The surface that this nanobody covers on the bacterial PqqA binding protein is a β-strand edge and the patch of helix beside it. The binder's CDR3 runs along that strand, pairing backbone to backbone. All structures and outcomes here come from computation, not from experiment.

The target sequence: MDRSTPIALARGVRLQWEPAQEARVLLYPEGMVQLNESAGEILALCDGRTLADLIDELSRRFPDADVADDVVEFLVDARSQGWVQWEEQGHEH

The starting nanobody, numbered sequentially and not by an antibody scheme: QLQLVESGGGLVQAGGSMRLSCAASRNLGNAPVGWHRQAPGKQRELVAKISAEGIDYADSVKGRFTISRDNTKNTVYLQMNSLKVEDTAVYYCAAESKKLMAEYWGQGTQVTVSS

This is the structural model for those sequences.
């Protein structure tokens, strides 16, 4: 996964704040997922910005030596669940 | 996407028994699964939880409710005995994913305990 890759929520997935749960939730046609604070903050930054920009912002908020690897691992898992999307390295558009 | 579907709710007289099922669309393994309930006008509360670390119950249901898991059927159960009117609520099943730092939720099943 290239640091210049733009990352966004997948089609049909919405991120929303739920006051009753005091948490961000993902809404999709088959259900709902309640996110913990970290997952919600990562996904809120999946707005088409690059992975590099996303990691930089999270590193500033959470000064942990392993933030970059943890974030990439999370995004790969989230993509497998259909929550986020990006194009593979080498796509010209 | 993981889907959770609760079933088994309905109307029951106080003192009676009822078993709820939470069917998952795929194997959950040892993922933590909890039963929650929300009575009208009340906050949602954890009732019972099963995980690799063991089983926990809310004080209000200890000795009356039993949570169990059958991974061959991708199902978590809540056996409810000695039901009280205060147990009337919508019951929800939720499964945790540590990798995704999130919980999947079902749509809920109504349990109504009449006196």
């Amino acid at each position: 996964m290239d640091r210049s890759t733009p990352i966004a929520l997948a089609r049909g997935v919405r991120l929303q704040w739920e006051p009753a749960q005091e948490a961000r939730v993902l809404l999709y046609p088959e259900g709902m997922v309640q996110l913990n604070e970290s997952a919600g903050e990562i996904l809120a930054l999946c707005d088409g910005r690059t992975l590099a920009d996303l990691i930089d912002e999270l590193s500033r908020r959470f000064p942990d030596a392993d933030v970059a690897d943890d974030v990439v691992e999370f995004l790969v898992d989230a993509r497998s669940q259909g929550w986020v999307q990006w194009e593979e390295q080498g796509h010209e558009h | 996407q993981l889907q959770l579907v609760e079933s088994g709710g309905g109307l029951v007289q106080a003192g009676g028994s009822m078993r709820l099922s939470c069917a998952a669309s795929r194997n959950l393994g040892n993922a933590p699964v909890g039963w929650h309930r929300q009575a009208p006008g009340k906050q949602r509360e954890l009732v019972a939880k099963i995980s690799a670390e063991g089983i926990d119950y809310a004080d209000s249901v200890k000795g009356r409710f039993t949570i169990s898991r059958d991974n061959t059927k991708n199902t978590v159960y809540l056996q409810m005995n000695s039901l009280k009117v205060e147990d009337t609520a919508v019951y929800y099943c939720a499964a945790e994913s540590k990798k995704l730092m999130a919980e999947y939720w079902g749509q809920g099943t109504q349990v109504t305990v009449s006196s």

Each round mutates the working design, the best so far, and is judged against it. Mutations are dropped unless described as kept.

Round 1 pairs A52->R in CDR2, where the alanine has no lasting hold on the target, with A102->G in CDR3, where it rests against target L35. The pair leaves the nanobody a weaker predicted binder. No reliable pose emerges, so although a lost methyl group and a looser backbone at 102 are plausible causes, the two mutations cannot be separated.

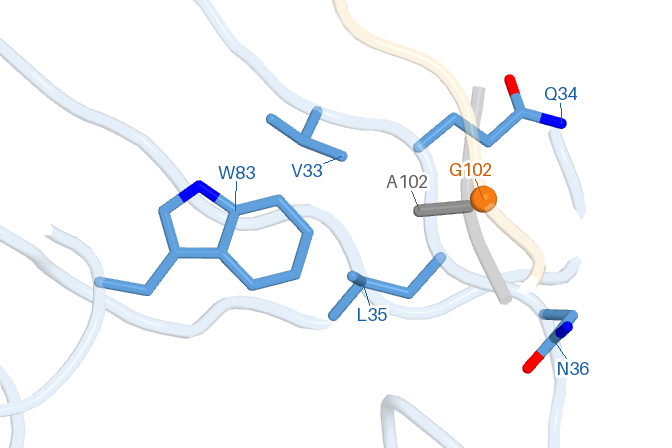
A102->G beside target V33 to N36 and W83, with the old side chain gray, the new residue orange and target residues blue. Only one of the repeated predictions is pictured each time, with dashes for its possible hydrogen bonds; the text goes by what most predictions agree on, which may be fewer bonds.

Round 2 makes L100->T in CDR3, where the leucine lies against target D77, Q81 and W83. With this mutation, predicted affinity falls steeply. The complex cannot be placed with confidence, but threonine is shorter and more polar, and probably covers this patch poorly.

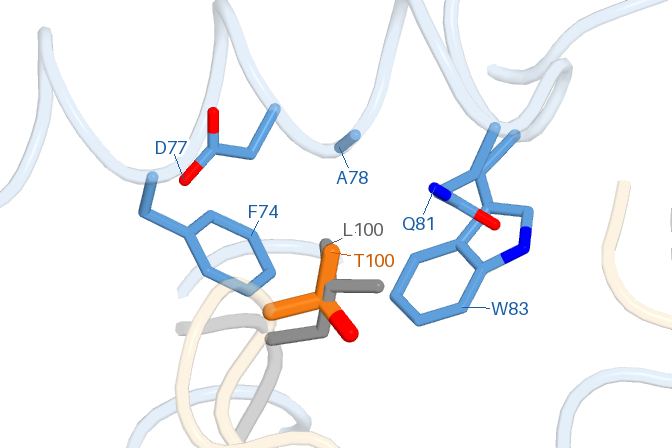
L100->T among target F74, D77, A78, Q81 and W83.

Round 3 repeats L100->T and adds E103->R, at a CDR3 residue whose backbone pairs with target Q34. The computed verdict on binding: worsened. Again there is no trustworthy pose. The loss is milder than with L100->T alone, so replacing the glutamate may compensate in part.

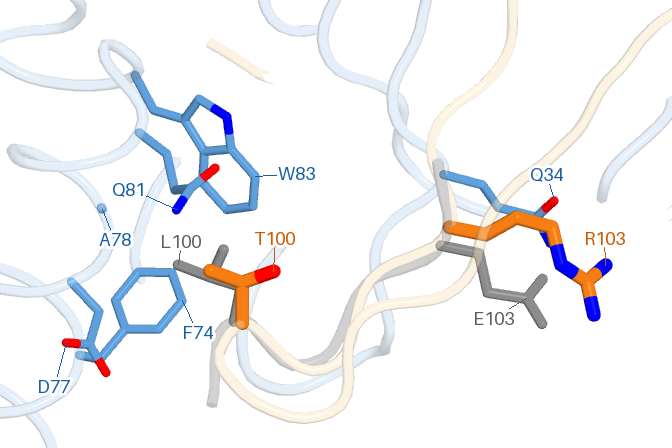
L100->T and E103->R, with target Q34, F74, D77, Q81 and W83.

Round 4 turns to CDR1 with R26->S, replacing an arginine that hydrogen-bonds to target Q81. The mutation is predicted to be highly beneficial for binding, and it is kept. S26 makes no persistent contact with the target, so the contacts do not explain the gain.

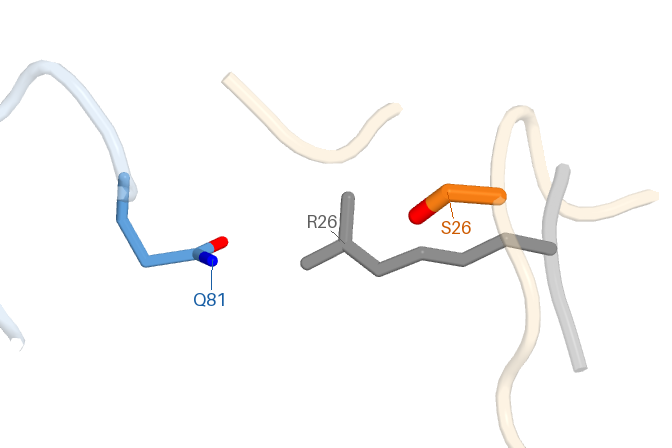
R26->S, with target Q81.

Round 5 combines L100->K, at the leucine on the target's helix, with Y104->L in CDR3, where the tyrosine leans on target V33 and W83 and hydrogen-bonds to Q81. In the model, the nanobody appears far worse at binding. No dependable pose results. A charge on the partly aromatic patch under 100 could be costly, though the change at 104 may contribute.

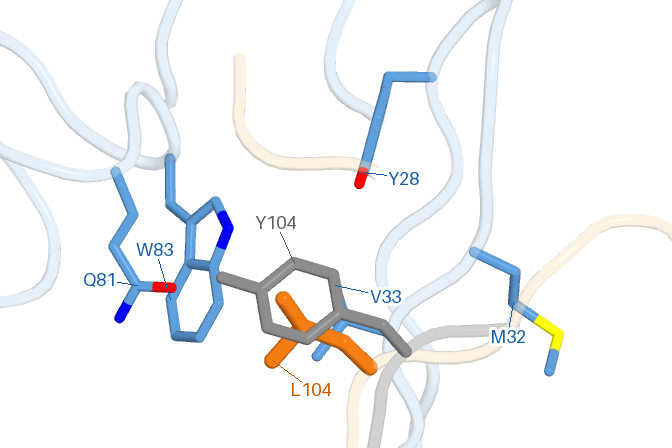
Y104->L near target Y28, M32, V33, Q81 and W83.

Round 6 makes M101->L in CDR3. The methionine pairs its backbone with target N36 and touches N36, S38, A39 and F74. Leucine leaves a weaker predicted binder. It retains both interactions with N36 but loses the rest, which suggests that a branched side chain lacks methionine's reach.

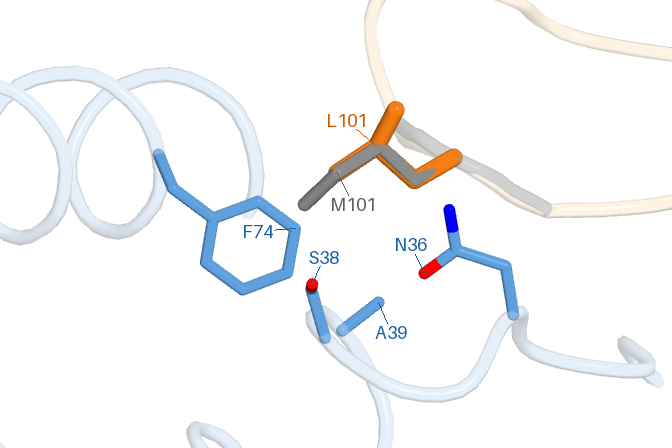
M101->L, with target N36, S38, A39 and F74.

Round 7 brings K99->R and E103->T, both in CDR3. The lysine lies against target D77 and forms a salt bridge with it, while the glutamate's backbone pairs with target Q34. Modelled affinity climbs, and both mutations are kept. Those contacts all persist, and binder framework residue W105 gains a hydrogen bond to target Q34. Arginine may engage the carboxylate better, and threonine suits a strand, but neither can take sole credit.

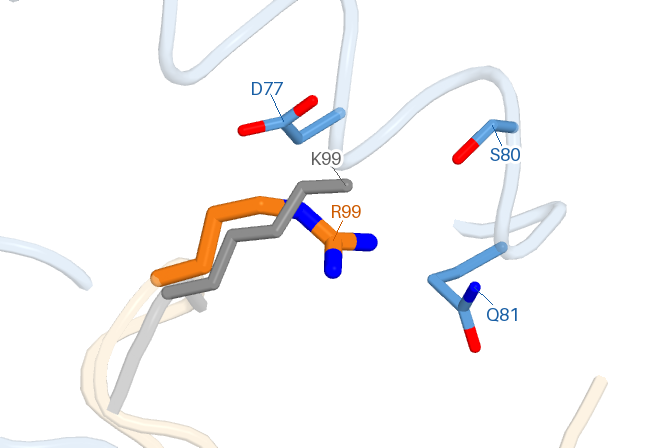
K99->R beside target D77, S80 and Q81.

Round 8 makes S97->N and Y104->N in CDR3. The serine has no regular partner; the tyrosine meets target V33, W83 and Q81. The computed verdict on binding: improved, and both are kept. N97 only grazes target Q81, while N104 trades the tyrosine's contacts for a hydrogen bond to target Y28. Binder L100 now reaches target F74 and binder A102 reaches target W83, although binder R99 retains only its salt bridge. Removing the ring may let the loop settle closer.

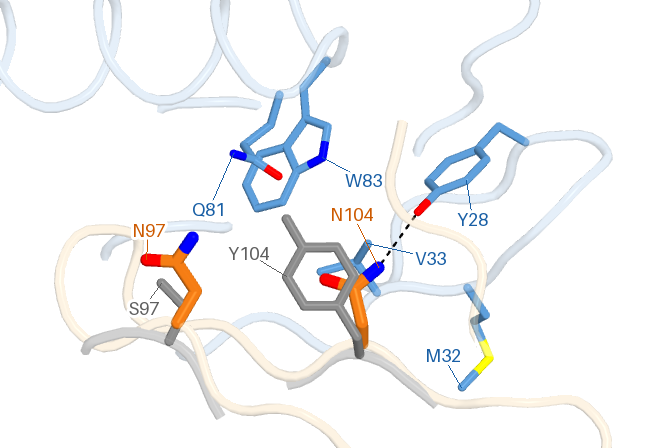
Y104->N and S97->N, with target Y28, M32, V33, Q81 and W83.

Round 9 tries N97->T and L100->P. The asparagine brushes target Q81, and the leucine now nestles among target F74, D77, A78, Q81 and W83. The pair is expected to be strongly detrimental to binding. Both positions lose Q81, and binder M101 loses target N36, backbone bond included, and S38. New contacts from binder R99 to target D77, and from binder Q107 to target P29 and E30, do not make up for this. Proline's constrained backbone probably disturbs its neighbour's pairing.

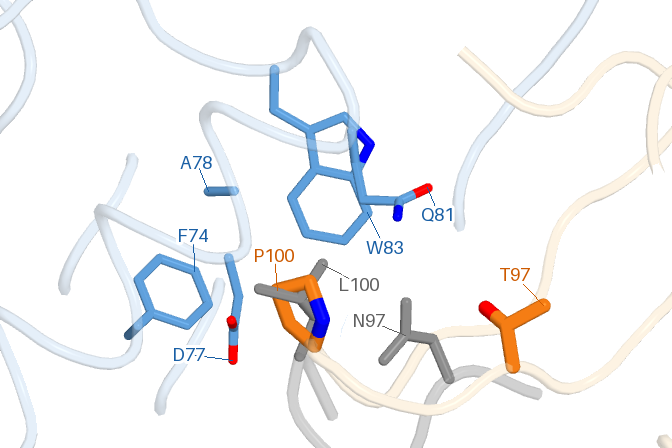
L100->P and N97->T, with target F74, D77, A78, Q81 and W83.

Round 10 changes the same leucine alone, L100->V. In the model, this appears to leave the nanobody worse at binding. Valine holds the leucine's partners except target A78, and binder R99 settles back against target D77. A hydrophobe one carbon shorter seems to underfill the site.

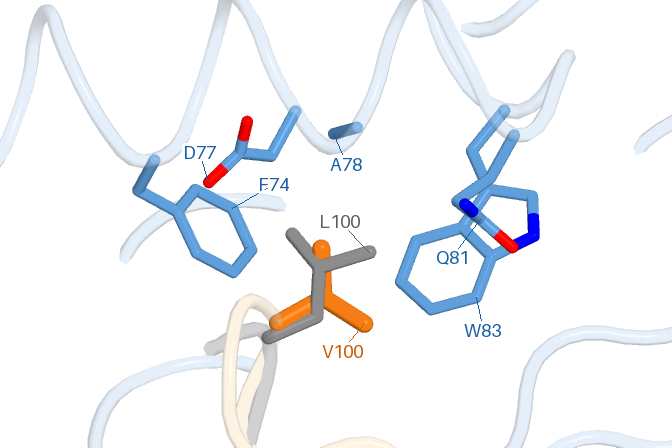
L100->V among target F74, D77, A78, Q81 and W83.

Round 11 makes A102->W, where the alanine sits against target L35 and W83. This leaves a much weaker predicted binder. There is no credible pose to inspect, but an indole is unlikely to fit where a methyl group already meets the target.

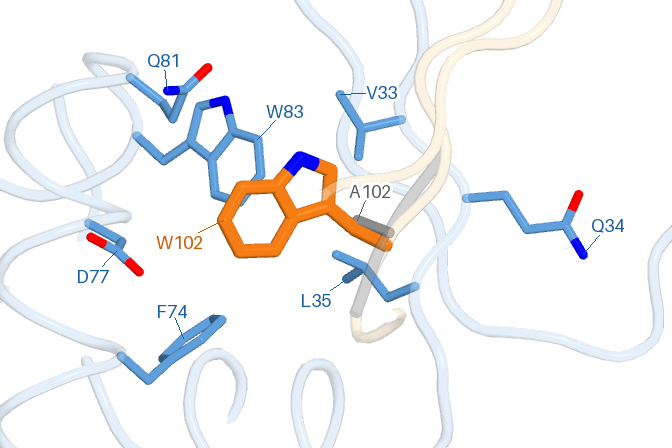
A102->W, with target V33, Q34, L35, F74 and W83.

Round 12 couples R99->N, at the salt bridge to target D77, with T103->L, at the backbone pairing with target Q34. With these mutations, predicted affinity drops sharply. L103 preserves the pairing, whereas N99 scarcely reaches D77. The lost salt bridge is the likelier cause, though leucine may also suit the strand less well.

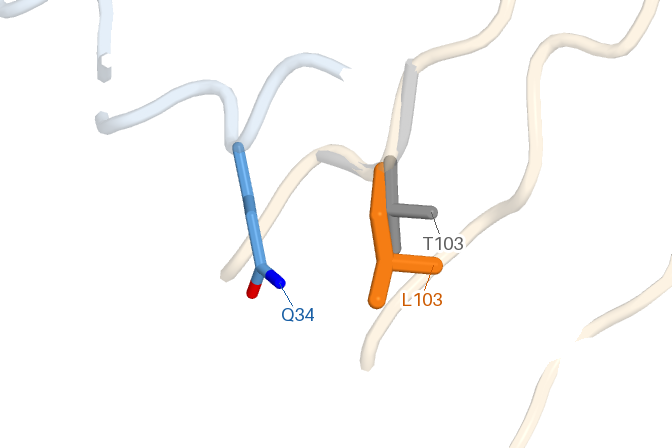
T103->L beside target Q34.

Round 13 joins R99->N to L100->D, changing both the partner of target D77 and the leucine against target F74 and W83. The computed verdict on binding: greatly worsened. N99 has no stable contact, and D100 leaves the patch, merely skimming target N36. Binder M101 no longer rests on target N36 and S38, nor binder A102 on target L35. A carboxylate is presumably unwelcome among aromatic rings and next to D77.

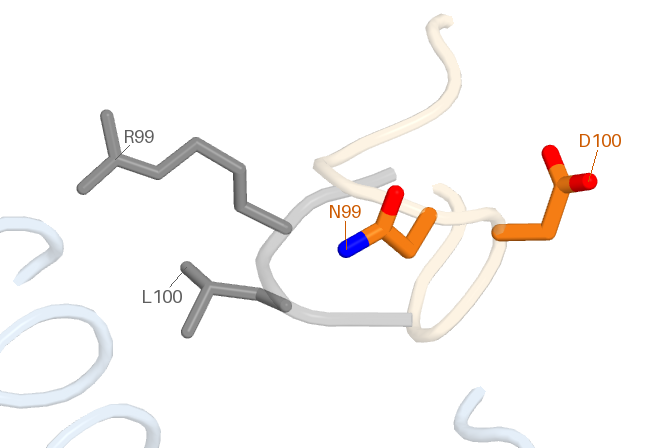
L100->D and R99->N, with the previous binder laid onto the new pose.

Round 14 makes M101->T, at the methionine spanning target N36, S38, A39 and F74. It is predicted to be very detrimental to binding. As with leucine, only the interactions with N36 survive, and now binder A102 also loses target L35. This side chain apparently needs both length and nonpolar character.

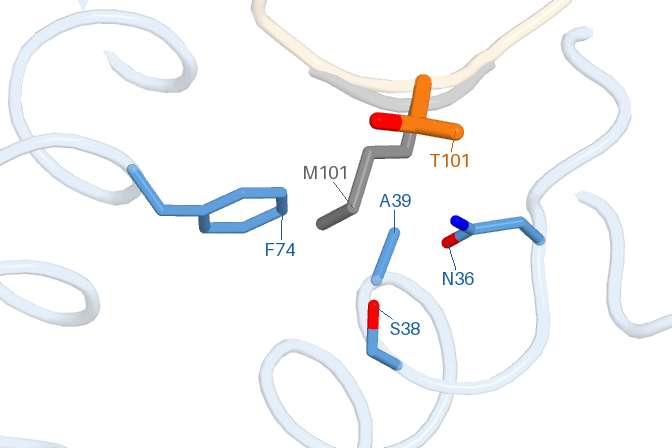
M101->T, with target N36, S38, A39 and F74.

Round 15 tries R99->H and T103->Y, at the residues bonded to target D77 and Q34 respectively. In the model, the nanobody appears much worse at binding. The pose is too uncertain to read. Histidine, short and mostly neutral, should be a poor partner for D77, but the tyrosine's bulk could matter too.

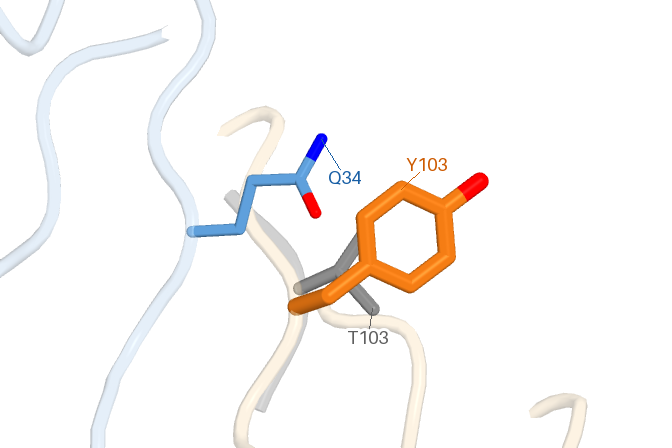
T103->Y beside target Q34.

Round 16 makes N104->Y, restoring the starting residue where asparagine hydrogen-bonds to target Y28. This leaves a far weaker predicted binder. The tyrosine itself is well connected, touching target Y28, V33 and W83 and hydrogen-bonding to Q81 and W83, yet binder M101 loses target S38, A39 and F74. The ring seems to win its own contacts by shifting the loop away from more valuable ones.

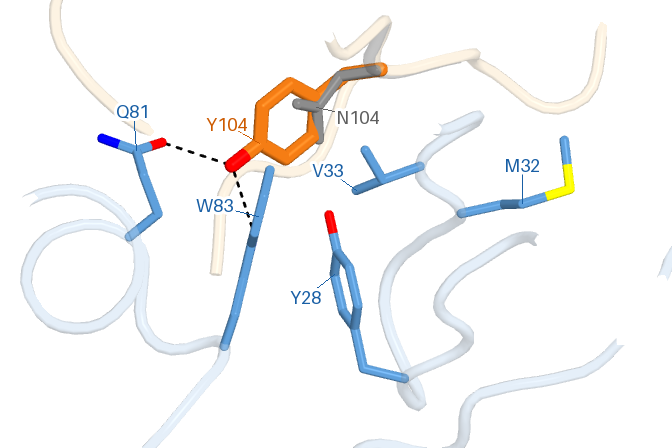
N104->Y near target Y28, M32, V33, Q81 and W83.

Round 17 makes L100->H and M101->Q, replacing the two side chains that lie on the target's helices and share its F74. Modelled affinity plunges. H100 finds no steady partner, Q101 retains only the backbone bond to target N36, and binder A102 loses target L35. Glutamine is about as long as methionine, so polarity may be the problem, although the histidine confounds that reading.

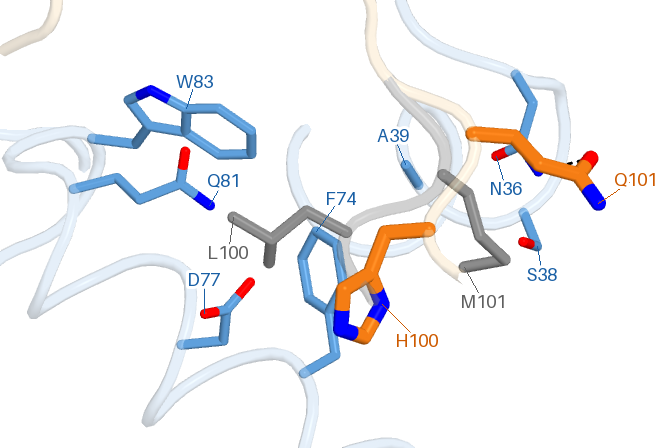
M101->Q and L100->H, with target N36, S38, A39, F74, D77, Q81 and W83.

Round 18 combines R99->E, at the salt bridge to target D77, with A102->G, at the methyl group against target L35 and W83. The computed verdict on binding: much worsened. E99 puts a negative charge near D77, G102 only brushes target V33 to N36, and binder M101 loses target S38 and A39. Repulsion and a slacker loop probably both contribute.

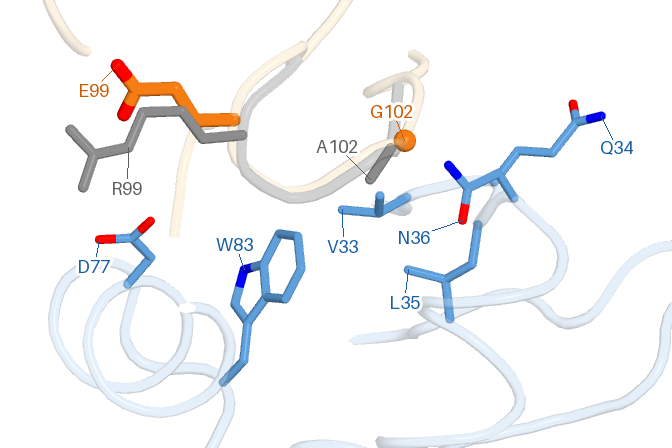
A102->G and R99->E, with target V33 to N36, D77 and W83.

Round 19 makes T103->E and N104->Y, returning to the starting residues at positions bonded to target Q34 and Y28. The pair is expected to be strongly detrimental to binding. E103 preserves the backbone pairing and Y104 makes the same contacts as in round 16, but binder W105 loses its hydrogen bond to target Q34. Since the tyrosine alone causes a large loss, the glutamate's share is unclear.

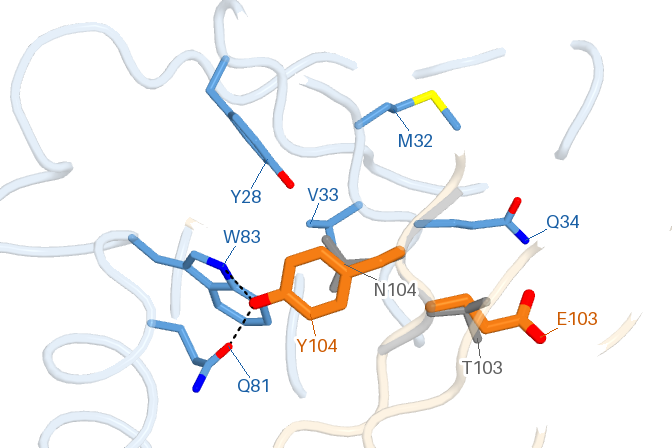
N104->Y and T103->E, with target Y28, M32, V33, Q34, Q81 and W83.

The best design overall is the one from round 8, carrying R26->S, S97->N, K99->R, E103->T and Y104->N. It is predicted to bind far better than the start, with a confidently modelled interface.

Its sequence: QLQLVESGGGLVQAGGSMRLSCAASSNLGNAPVGWHRQAPGKQRELVAKISAEGIDYADSVKGRFTISRDNTKNTVYLQMNSLKVEDTAVYYCAAENKRLMATNWGQGTQVTVSS

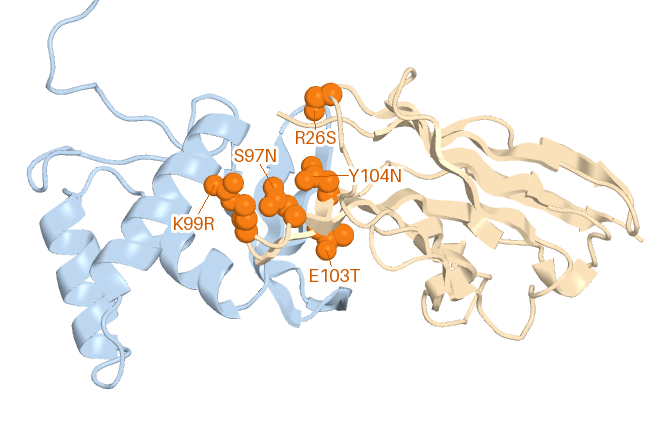
The final complex, with the target pale blue, the binder pale orange and side chains that differ from the start as orange spheres.

For this target, the predictions favor a binder whose backbone at 101, 103 and 105 pairs with target N36, Q34 and M32, while its N-terminal residues lie along target Y28, E30, Q81 and G82. On that frame they favor a long, positive side chain at 99 for target D77, leucine at 100 for the patch around target F74, A78 and W83, and methionine at 101 to reach target S38, A39 and F74. Alanine suits 102, and a compact asparagine at 104 bonds to target Y28. Serine is preferred to arginine at 26, while threonine at 103 and asparagine at 97 are supported only as halves of pairs. The predictions argue against shorter, polar or charged residues and proline at 100, branched or polar ones at 101, tryptophan at 102 and, from paired mutations only, glycine at 102 or loss of the positive charge at 99. They also disfavor tyrosine at 104, whose extra contacts appear to cost the rest of the loop its fit.